The target is a DUF1799 domain-containing protein from Delftia, and the chain modelled here may be only one domain of it. DUF marks a family whose function is not yet established.

Target sequence: MQRITAEDYELWPEHALAWNVYLGCGTQWVKTRGFGGPPVWEGLNYAGVEVVMRKYQVPAELESEVFAQLQVLEVETVNLLNR

The binder is a nanobody, a single antibody domain that reaches its target mainly through three loops, CDR1, CDR2 and CDR3. Residues in both proteins are numbered sequentially along the chains shown. No laboratory measurements stand behind this page: structures and binding effects alike are computational predictions.

The site on the target is mostly greasy and aromatic. Helices supply Trp19, Tyr22, Leu23, Val72, Leu73, Leu80 and Leu81, while strands add Trp29 and Trp41. Charge is sparse: Glu10 and Glu76 are acidic, Lys31 is basic, and the loop around Gly26 and Thr27 offers backbone for hydrogen bonds.

Starting binder: QVQLVESGGGLVQPGGSLRLSCAASGSTDGIIAMGWYRQAPGEQRESVASMLVGRFIFYADSVKGRFTISRDNAKNTVALQMNSLKPEDTAVYYCHAVRLSDGSFQHYWGQGTQVTVSS

In the starting model, CDR1 places Ile32 and Ala33 against target Trp19. In CDR2, Leu52 also meets Trp19, Arg55 forms a salt bridge with Glu76, Phe56 lies on Val72 and Leu73, and Phe58 touches Leu11. In CDR3, Leu100 sits among Trp29, Trp41 and Leu81, Asp102 pairs with Lys31, Gly103 shares a backbone hydrogen bond with Thr27, and Phe105 fills a spot by Tyr22, Leu23 and Gly26. This design is the first template. Each candidate below carries two changes, so its outcome belongs to the pair.

The first candidate, F58S + S101N, leaves computed binding about level with the template, which is kept. At position 58 in CDR2, Phe rests on target Leu11; the smaller, polar Ser contacts Trp12 instead and hydrogen-bonds to it. Position 101 in CDR3 grazes Trp41 with either residue. The binder shifts a little. The new hydrogen bond may roughly offset the lost greasy surface.

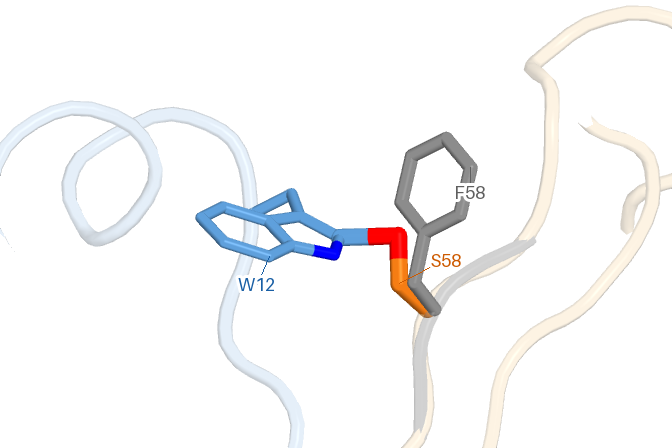
F58S, with the old binder laid onto the new pose: old side chain gray, new one orange, target Trp12 blue. Each close-up shows one of several predicted models, with close polar atoms joined by dashes; the discussion ignores those that don't recur across predictions.

Next comes F56R + S101L, and computed binding goes down sharply; the template stands. Phe56 of CDR2 covers target Val72 and Leu73, whereas Ser101 hardly meets the target. With Arg56 and Leu101 the model finds no reliable placement, so there are no new contacts to read. A likely factor is charge: Arg brings a positive group to a greasy patch.

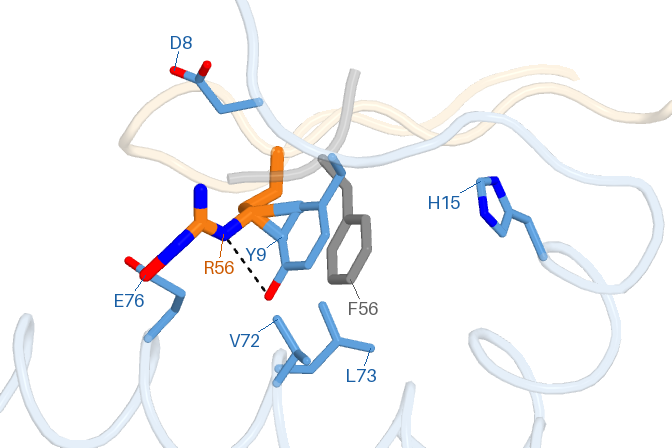
F56R in CDR2, near target Val72, Leu73 and Glu76.

L52G + F58L is a poorer predicted binder, and the template does not change. Leu52 packs against target Trp19, a contact that Gly, having no side chain, almost entirely gives up. Leu58 trades Leu11 for Ala16 and Trp19. The binder also shifts, losing Ile32's contact with Leu80, Arg55's salt bridge with Glu76 and Phe56's contact with Val72. The missing bulk at position 52 probably contributes.

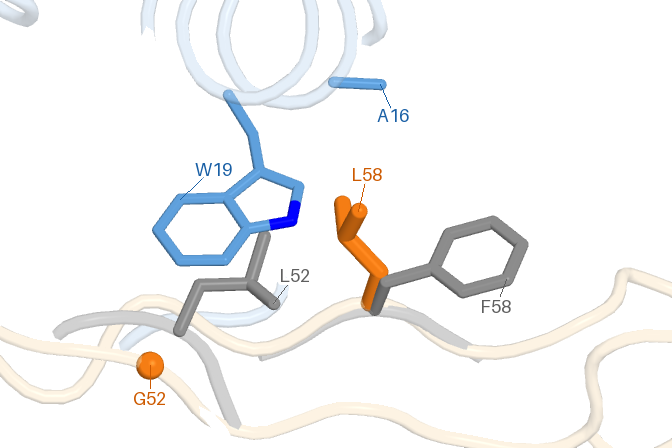
L52G and F58L beside target Ala16 and Trp19, with the old binder laid onto the new pose.

With I32P + A33F, both in CDR1, the modelled interaction gets weaker, and the template is retained. Ile32 lies against target Trp19, Leu80 and Leu81; Pro32 only brushes Tyr22 and Leu80. Phe33 keeps the contact with Trp19 that Ala33 already has. The pose moves, bringing Leu52 onto Leu73. Phe is much larger than Ala, so crowding beside Trp19 is one possible reason.

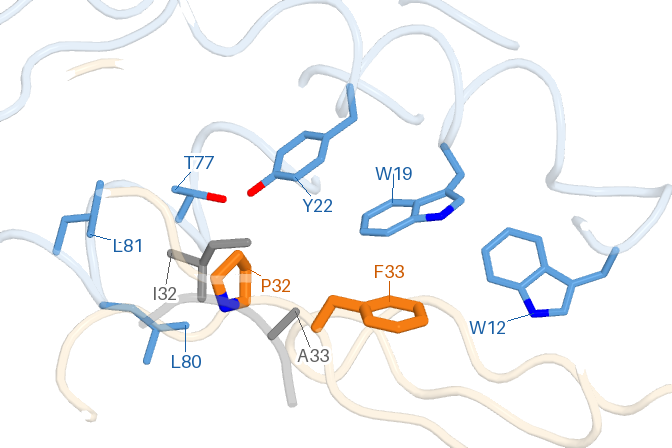
I32P and A33F in CDR1, facing target Trp19, Leu80 and Leu81.

The pair I32L + F56L is predicted to be damaging, so the template carries on as before. Leu32 gives up target Trp19 and Leu80, keeps Leu81 and picks up Thr77. Leu56 still touches Val72 and Leu73, just as Phe56 does. Since the contacts at 56 look unchanged, any cost there may come from losing the aromatic ring, though the change at 32 could equally be responsible.

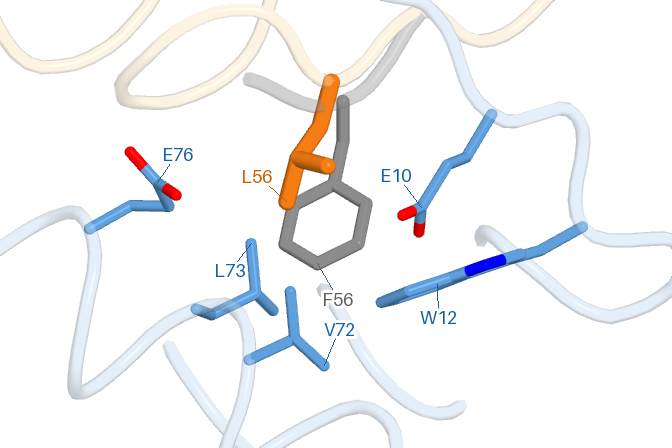
F56L near target Val72 and Leu73, with the old binder laid onto the new pose.

R55Y + V98W makes a far poorer predicted binder, and the template remains in place. In CDR2, Arg55 packs against target Glu76 and forms a salt bridge with it; in CDR3, Val98 just reaches Leu23. The model cannot settle on a dependable pose for the Tyr55 and Trp98 version. Tyr lacks the positive charge that pairs with Glu76, which may be part of the problem.

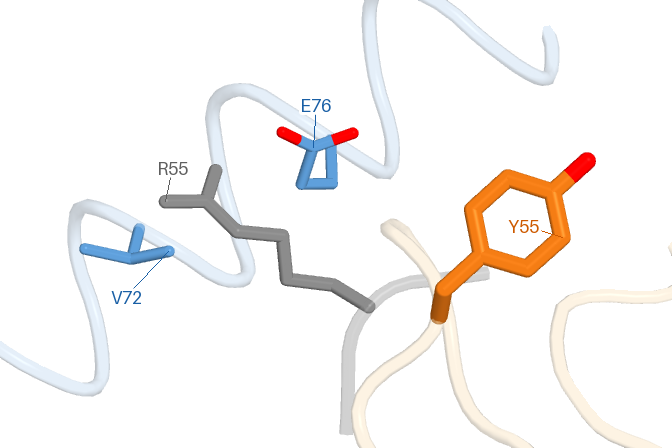
R55Y near target Val72 and Glu76, with the variant laid onto the earlier design's pose.

For F56I + F58P, computed binding goes down, and the template is not replaced. Ile56 holds no lasting contact with the target, where Phe56 covers Val72 and Leu73. Pro58 moves from Leu11 to His15. In the shifted pose Ser50 gains Trp19 and Leu52 gains Tyr22 and Leu73, but Val53 loses Glu76. Ile is smaller than Phe and not aromatic, which could explain the lost grip at 56.

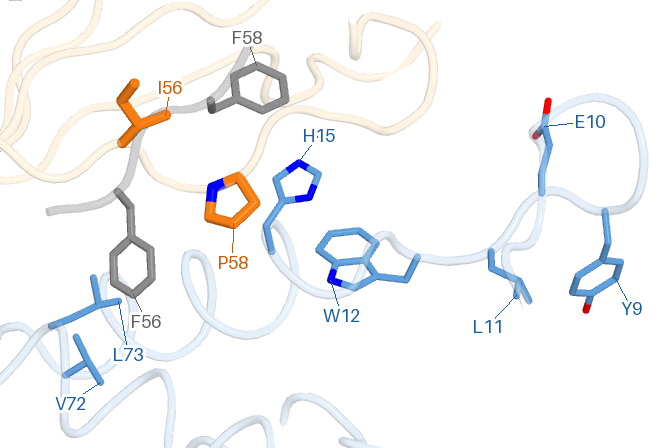
F56I and F58P in CDR2, around target Leu11, His15, Val72 and Leu73.

D102I + G103F, two neighbouring changes in CDR3, is a poorer predicted binder, leaving the template as it is. Asp102 forms a salt bridge with target Lys31; Ile102 offers only a backbone hydrogen bond to the same residue. Phe103 loses Gly103's backbone hydrogen bond with Thr27 and merely skims Gly26 and Thr27. Ser50 gains a contact with Trp19. Removing the negative charge opposite Lys31 is a plausible cost.

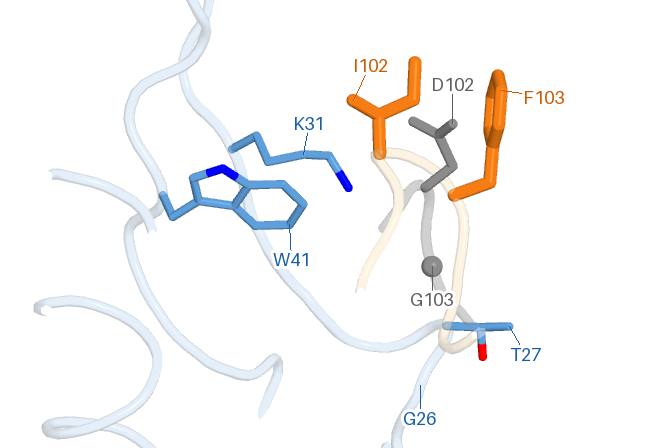
D102I and G103F in CDR3, beside target Thr27, Lys31 and Trp41.

F58S + G103N gives a stronger modelled interaction, and both changes enter the template. Ser58 still touches target Leu11. Asn103 keeps the backbone hydrogen bond with Thr27 that Gly103 makes, packs against Thr27 as well, and adds a hydrogen bond to Lys31. The polar Asn side chain probably helps. F58S also appears in the roughly neutral first candidate, which points towards G103N without isolating it.

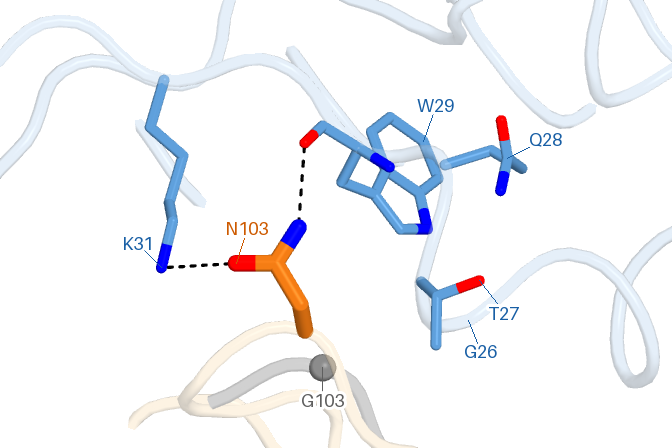
G103N in CDR3, near target Gly26, Thr27 and Lys31.

Built on that new template, D29F + I32V is predicted to be advantageous, and these two CDR1 changes are carried forward too. Asp29 has no lasting target contact, while Phe29 packs on Leu81. Val32 only skims the residues near it, including Trp19 and Leu80. The pose shifts, and Arg55 loses both its packing and its salt bridge with Glu76, while Phe56 leaves Leu11. Exchanging a charge for an aromatic ring beside Leu81 may outweigh those losses.

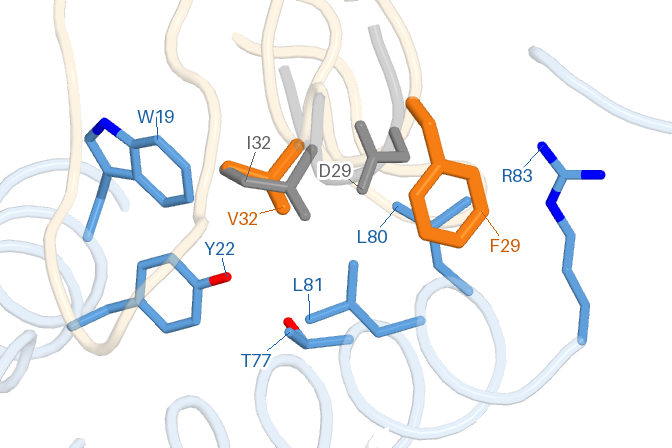
D29F and I32V in CDR1, near target Trp19, Leu80 and Leu81.

In the current template, Phe56 packs against target Glu10, Trp12 and Val72. The candidate F56R + L100F is a far poorer predicted binder, so that template stays. Leu100 in CDR3 sits among Trp29, Trp41 and Leu81, but with Arg56 and Phe100 the model returns no trustworthy placement. As with the earlier F56R pair, a charged side chain in a largely greasy contact is a likely handicap; the part played by Phe100 is unclear.

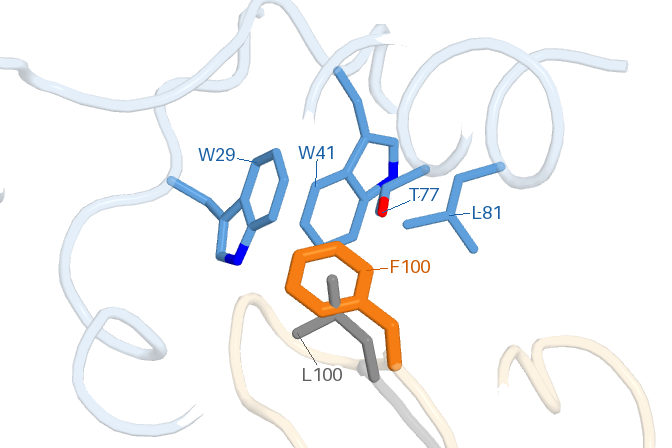
L100F near target Trp29, Trp41 and Leu81, with the variant laid onto the earlier design's pose.

F29I + D102H is predicted to be damaging, and neither change is kept. Ile29 loses the contact with target Leu81 that Phe29 makes. Asp102, which in this template only lightly touches Lys31 and Trp41, becomes a His whose backbone hydrogen-bonds to Lys31. That added bond does not rescue the pair. Ile's smaller, non-aromatic side chain may be too little to hold on to Leu81.

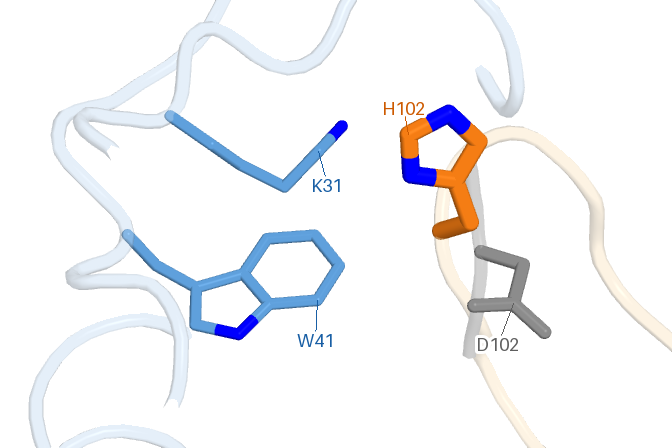
D102H in CDR3, beside target Lys31 and Trp41.

With F56H + F105W, computed binding goes down by a wide margin; the template is untouched. His56 exchanges target Glu10, Trp12 and Val72 for Leu73 alone. Trp105 keeps all of Phe105's contacts, with Tyr22, Leu23 and Gly26, and its side chain adds a hydrogen bond to the backbone of Leu23. The pose shifts. His is more polar than Phe, which may weaken the greasy contact at 56.

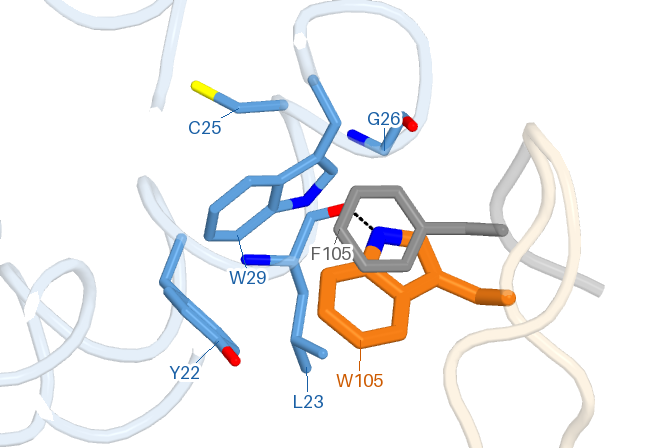
F105W in CDR3, near target Tyr22, Leu23 and Gly26.

R55S + L100D greatly weakens the modelled interaction, so the template is held. Arg55, which by now only grazes target Glu10, becomes a Ser that hydrogen-bonds to Glu76. Asp100 forms a salt bridge with Lys31 and stays on Trp41, but gives up Trp29 and Leu81. The binder adopts a different pose altogether. Putting a negative charge where Leu100 fits among greasy residues is probably costly, even with Lys31 in reach.

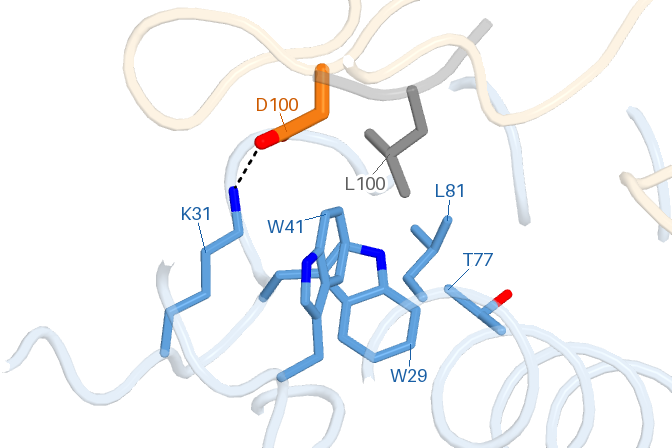
L100D in CDR3, around target Trp29, Lys31, Trp41 and Leu81.

L100V + F105I is a poorer predicted binder, and the template is preserved. Val100 drops target Trp29, holds Trp41 and Leu81, and meets Tyr22. Ile105 keeps Gly26 but loses Tyr22 and Leu23. As the pose shifts, Val32 gains Tyr22 and His107 gains Leu23, which does not make up the difference. Both new side chains are smaller than those they replace, so they may fill the site less well.

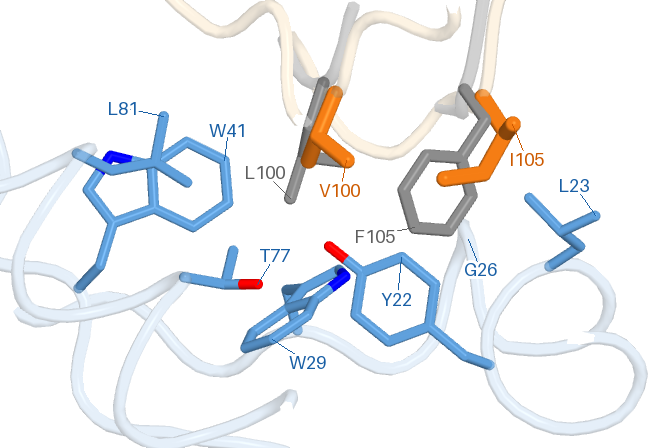
L100V and F105I in CDR3, near target Tyr22, Leu23, Trp29 and Trp41.

The candidate G30L + D102Y sends computed binding sharply down, and the template stays put. Gly30 in CDR1 is only just within reach of target Leu80 and Leu81, and Asp102 is similarly marginal at Lys31 and Trp41. No dependable pose emerges with Leu30 and Tyr102, so new contacts cannot be described. Tyr does remove the negative charge near Lys31, which may matter.

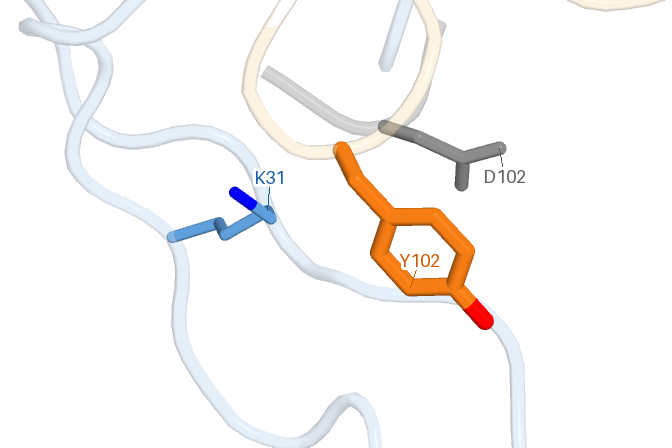
D102Y in CDR3, with target Lys31.

N103E + F105H is a much poorer predicted binder and is not carried forward. Asn103's hydrogen bond to target Lys31 disappears; Glu103, despite its opposite charge, only brushes Lys31, Gly26 and Thr27. His105 keeps Tyr22 and Leu23, adds a side-chain hydrogen bond to the backbone of Leu23, and loses Gly26. Leu52 gains Leu73 and Val98 gains Trp19. His is more polar than Phe, a possible drawback in this greasy spot.

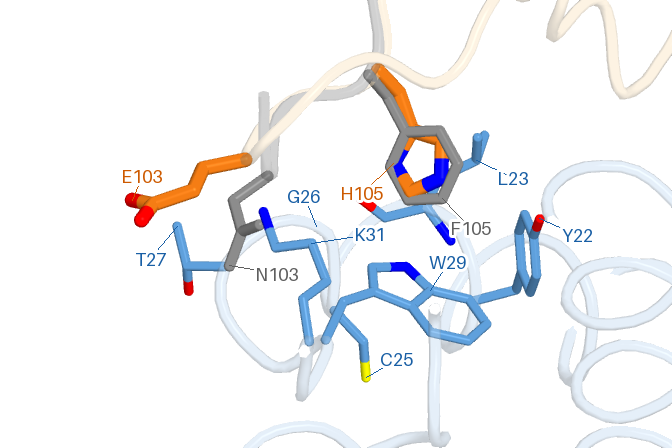
N103E and F105H in CDR3, near target Tyr22, Leu23, Thr27 and Lys31.

L52I + F105W is predicted to be strongly damaging, and the template again survives. Ile52 still packs on target Trp19. Trp105 retains Tyr22, Leu23 and Gly26 and hydrogen-bonds to the backbone of Leu23, while Arg55 regains its packing and salt bridge with Glu76. On paper nothing is lost, so the contacts do not explain this result. Trp's larger size is one possibility.

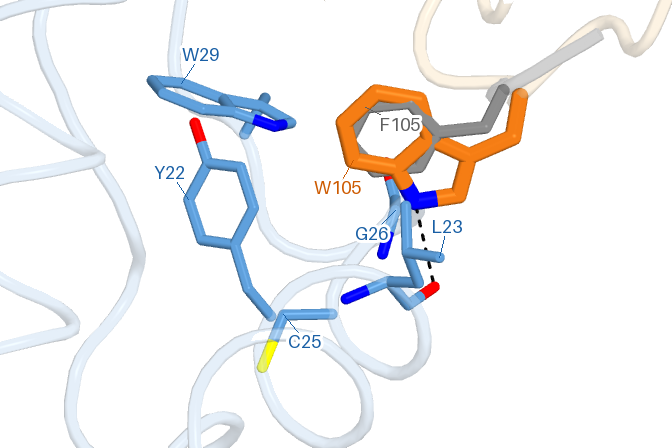
F105W in CDR3, near target Tyr22, Leu23 and Gly26.

The best design overall is therefore the template carrying F58S, G103N, D29F and I32V. It is a far better predicted binder than the starting design, and the model is confident of its interface.

Final binder: QVQLVESGGGLVQPGGSLRLSCAASGSTFGIVAMGWYRQAPGEQRESVASMLVGRFISYADSVKGRFTISRDNAKNTVALQMNSLKPEDTAVYYCHAVRLSDNSFQHYWGQGTQVTVSS

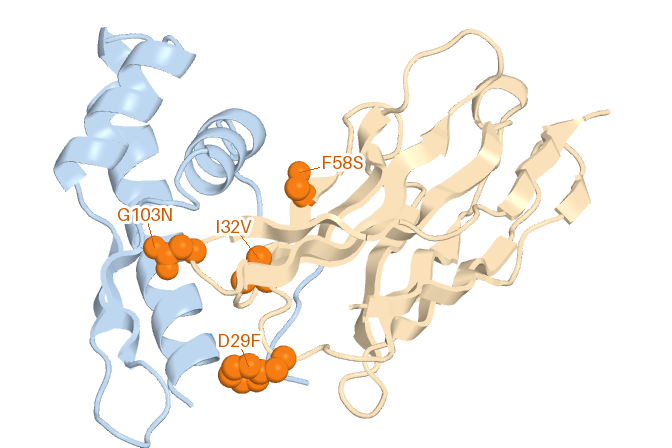
The whole final complex, with the target pale blue, the binder pale orange, and the side chains that differ from the start shown as orange spheres.

What the predictions favor for this target is a greasy, partly aromatic surface with a few well-placed polar contacts. Because changes always come in pairs, these lessons are tendencies rather than isolated effects.

Position 56 favors Phe, which lies against target Glu10, Trp12 and Val72 in the final model. Arg, Leu, Ile and His all occur there in weaker candidates, and both Arg versions lack a reliable pose. Position 105 also favors Phe, beside Tyr22, Leu23 and Gly26. Ile, His and Trp each accompany a loss, so extra hydrogen bonds or a bigger ring are no guarantee. At position 100, Leu suits the pocket formed by Trp29, Trp41 and Leu81; Val, Phe and especially the charged Asp appear only in poorer designs.

In CDR1, Phe29 reaches Leu81, and Ile loses that contact. Val32 is acceptable despite light contact, and Ala33 sits neatly on Trp19. Leu52 covers the same Trp; Gly there loses the contact, while Ile keeps it but arrives in a much weaker pair.

Polar groups seem most useful near Lys31. Asn103 hydrogen-bonds to it in the best design, whereas Phe and Glu at 103 come with losses. Asp102 is worth keeping, since Ile, His and Tyr all feature in poorer candidates, though its own contact becomes slight. Arg55 is less clear: its salt bridge with Glu76 is absent from the best design, yet Tyr and Ser there both accompany large drops. Position 58 tolerates Ser, while Leu and Pro come with weaker results.

Above all, the predictions advise against putting charge into the greasy contacts at 56 and 100, and against judging a change by its number of contacts alone.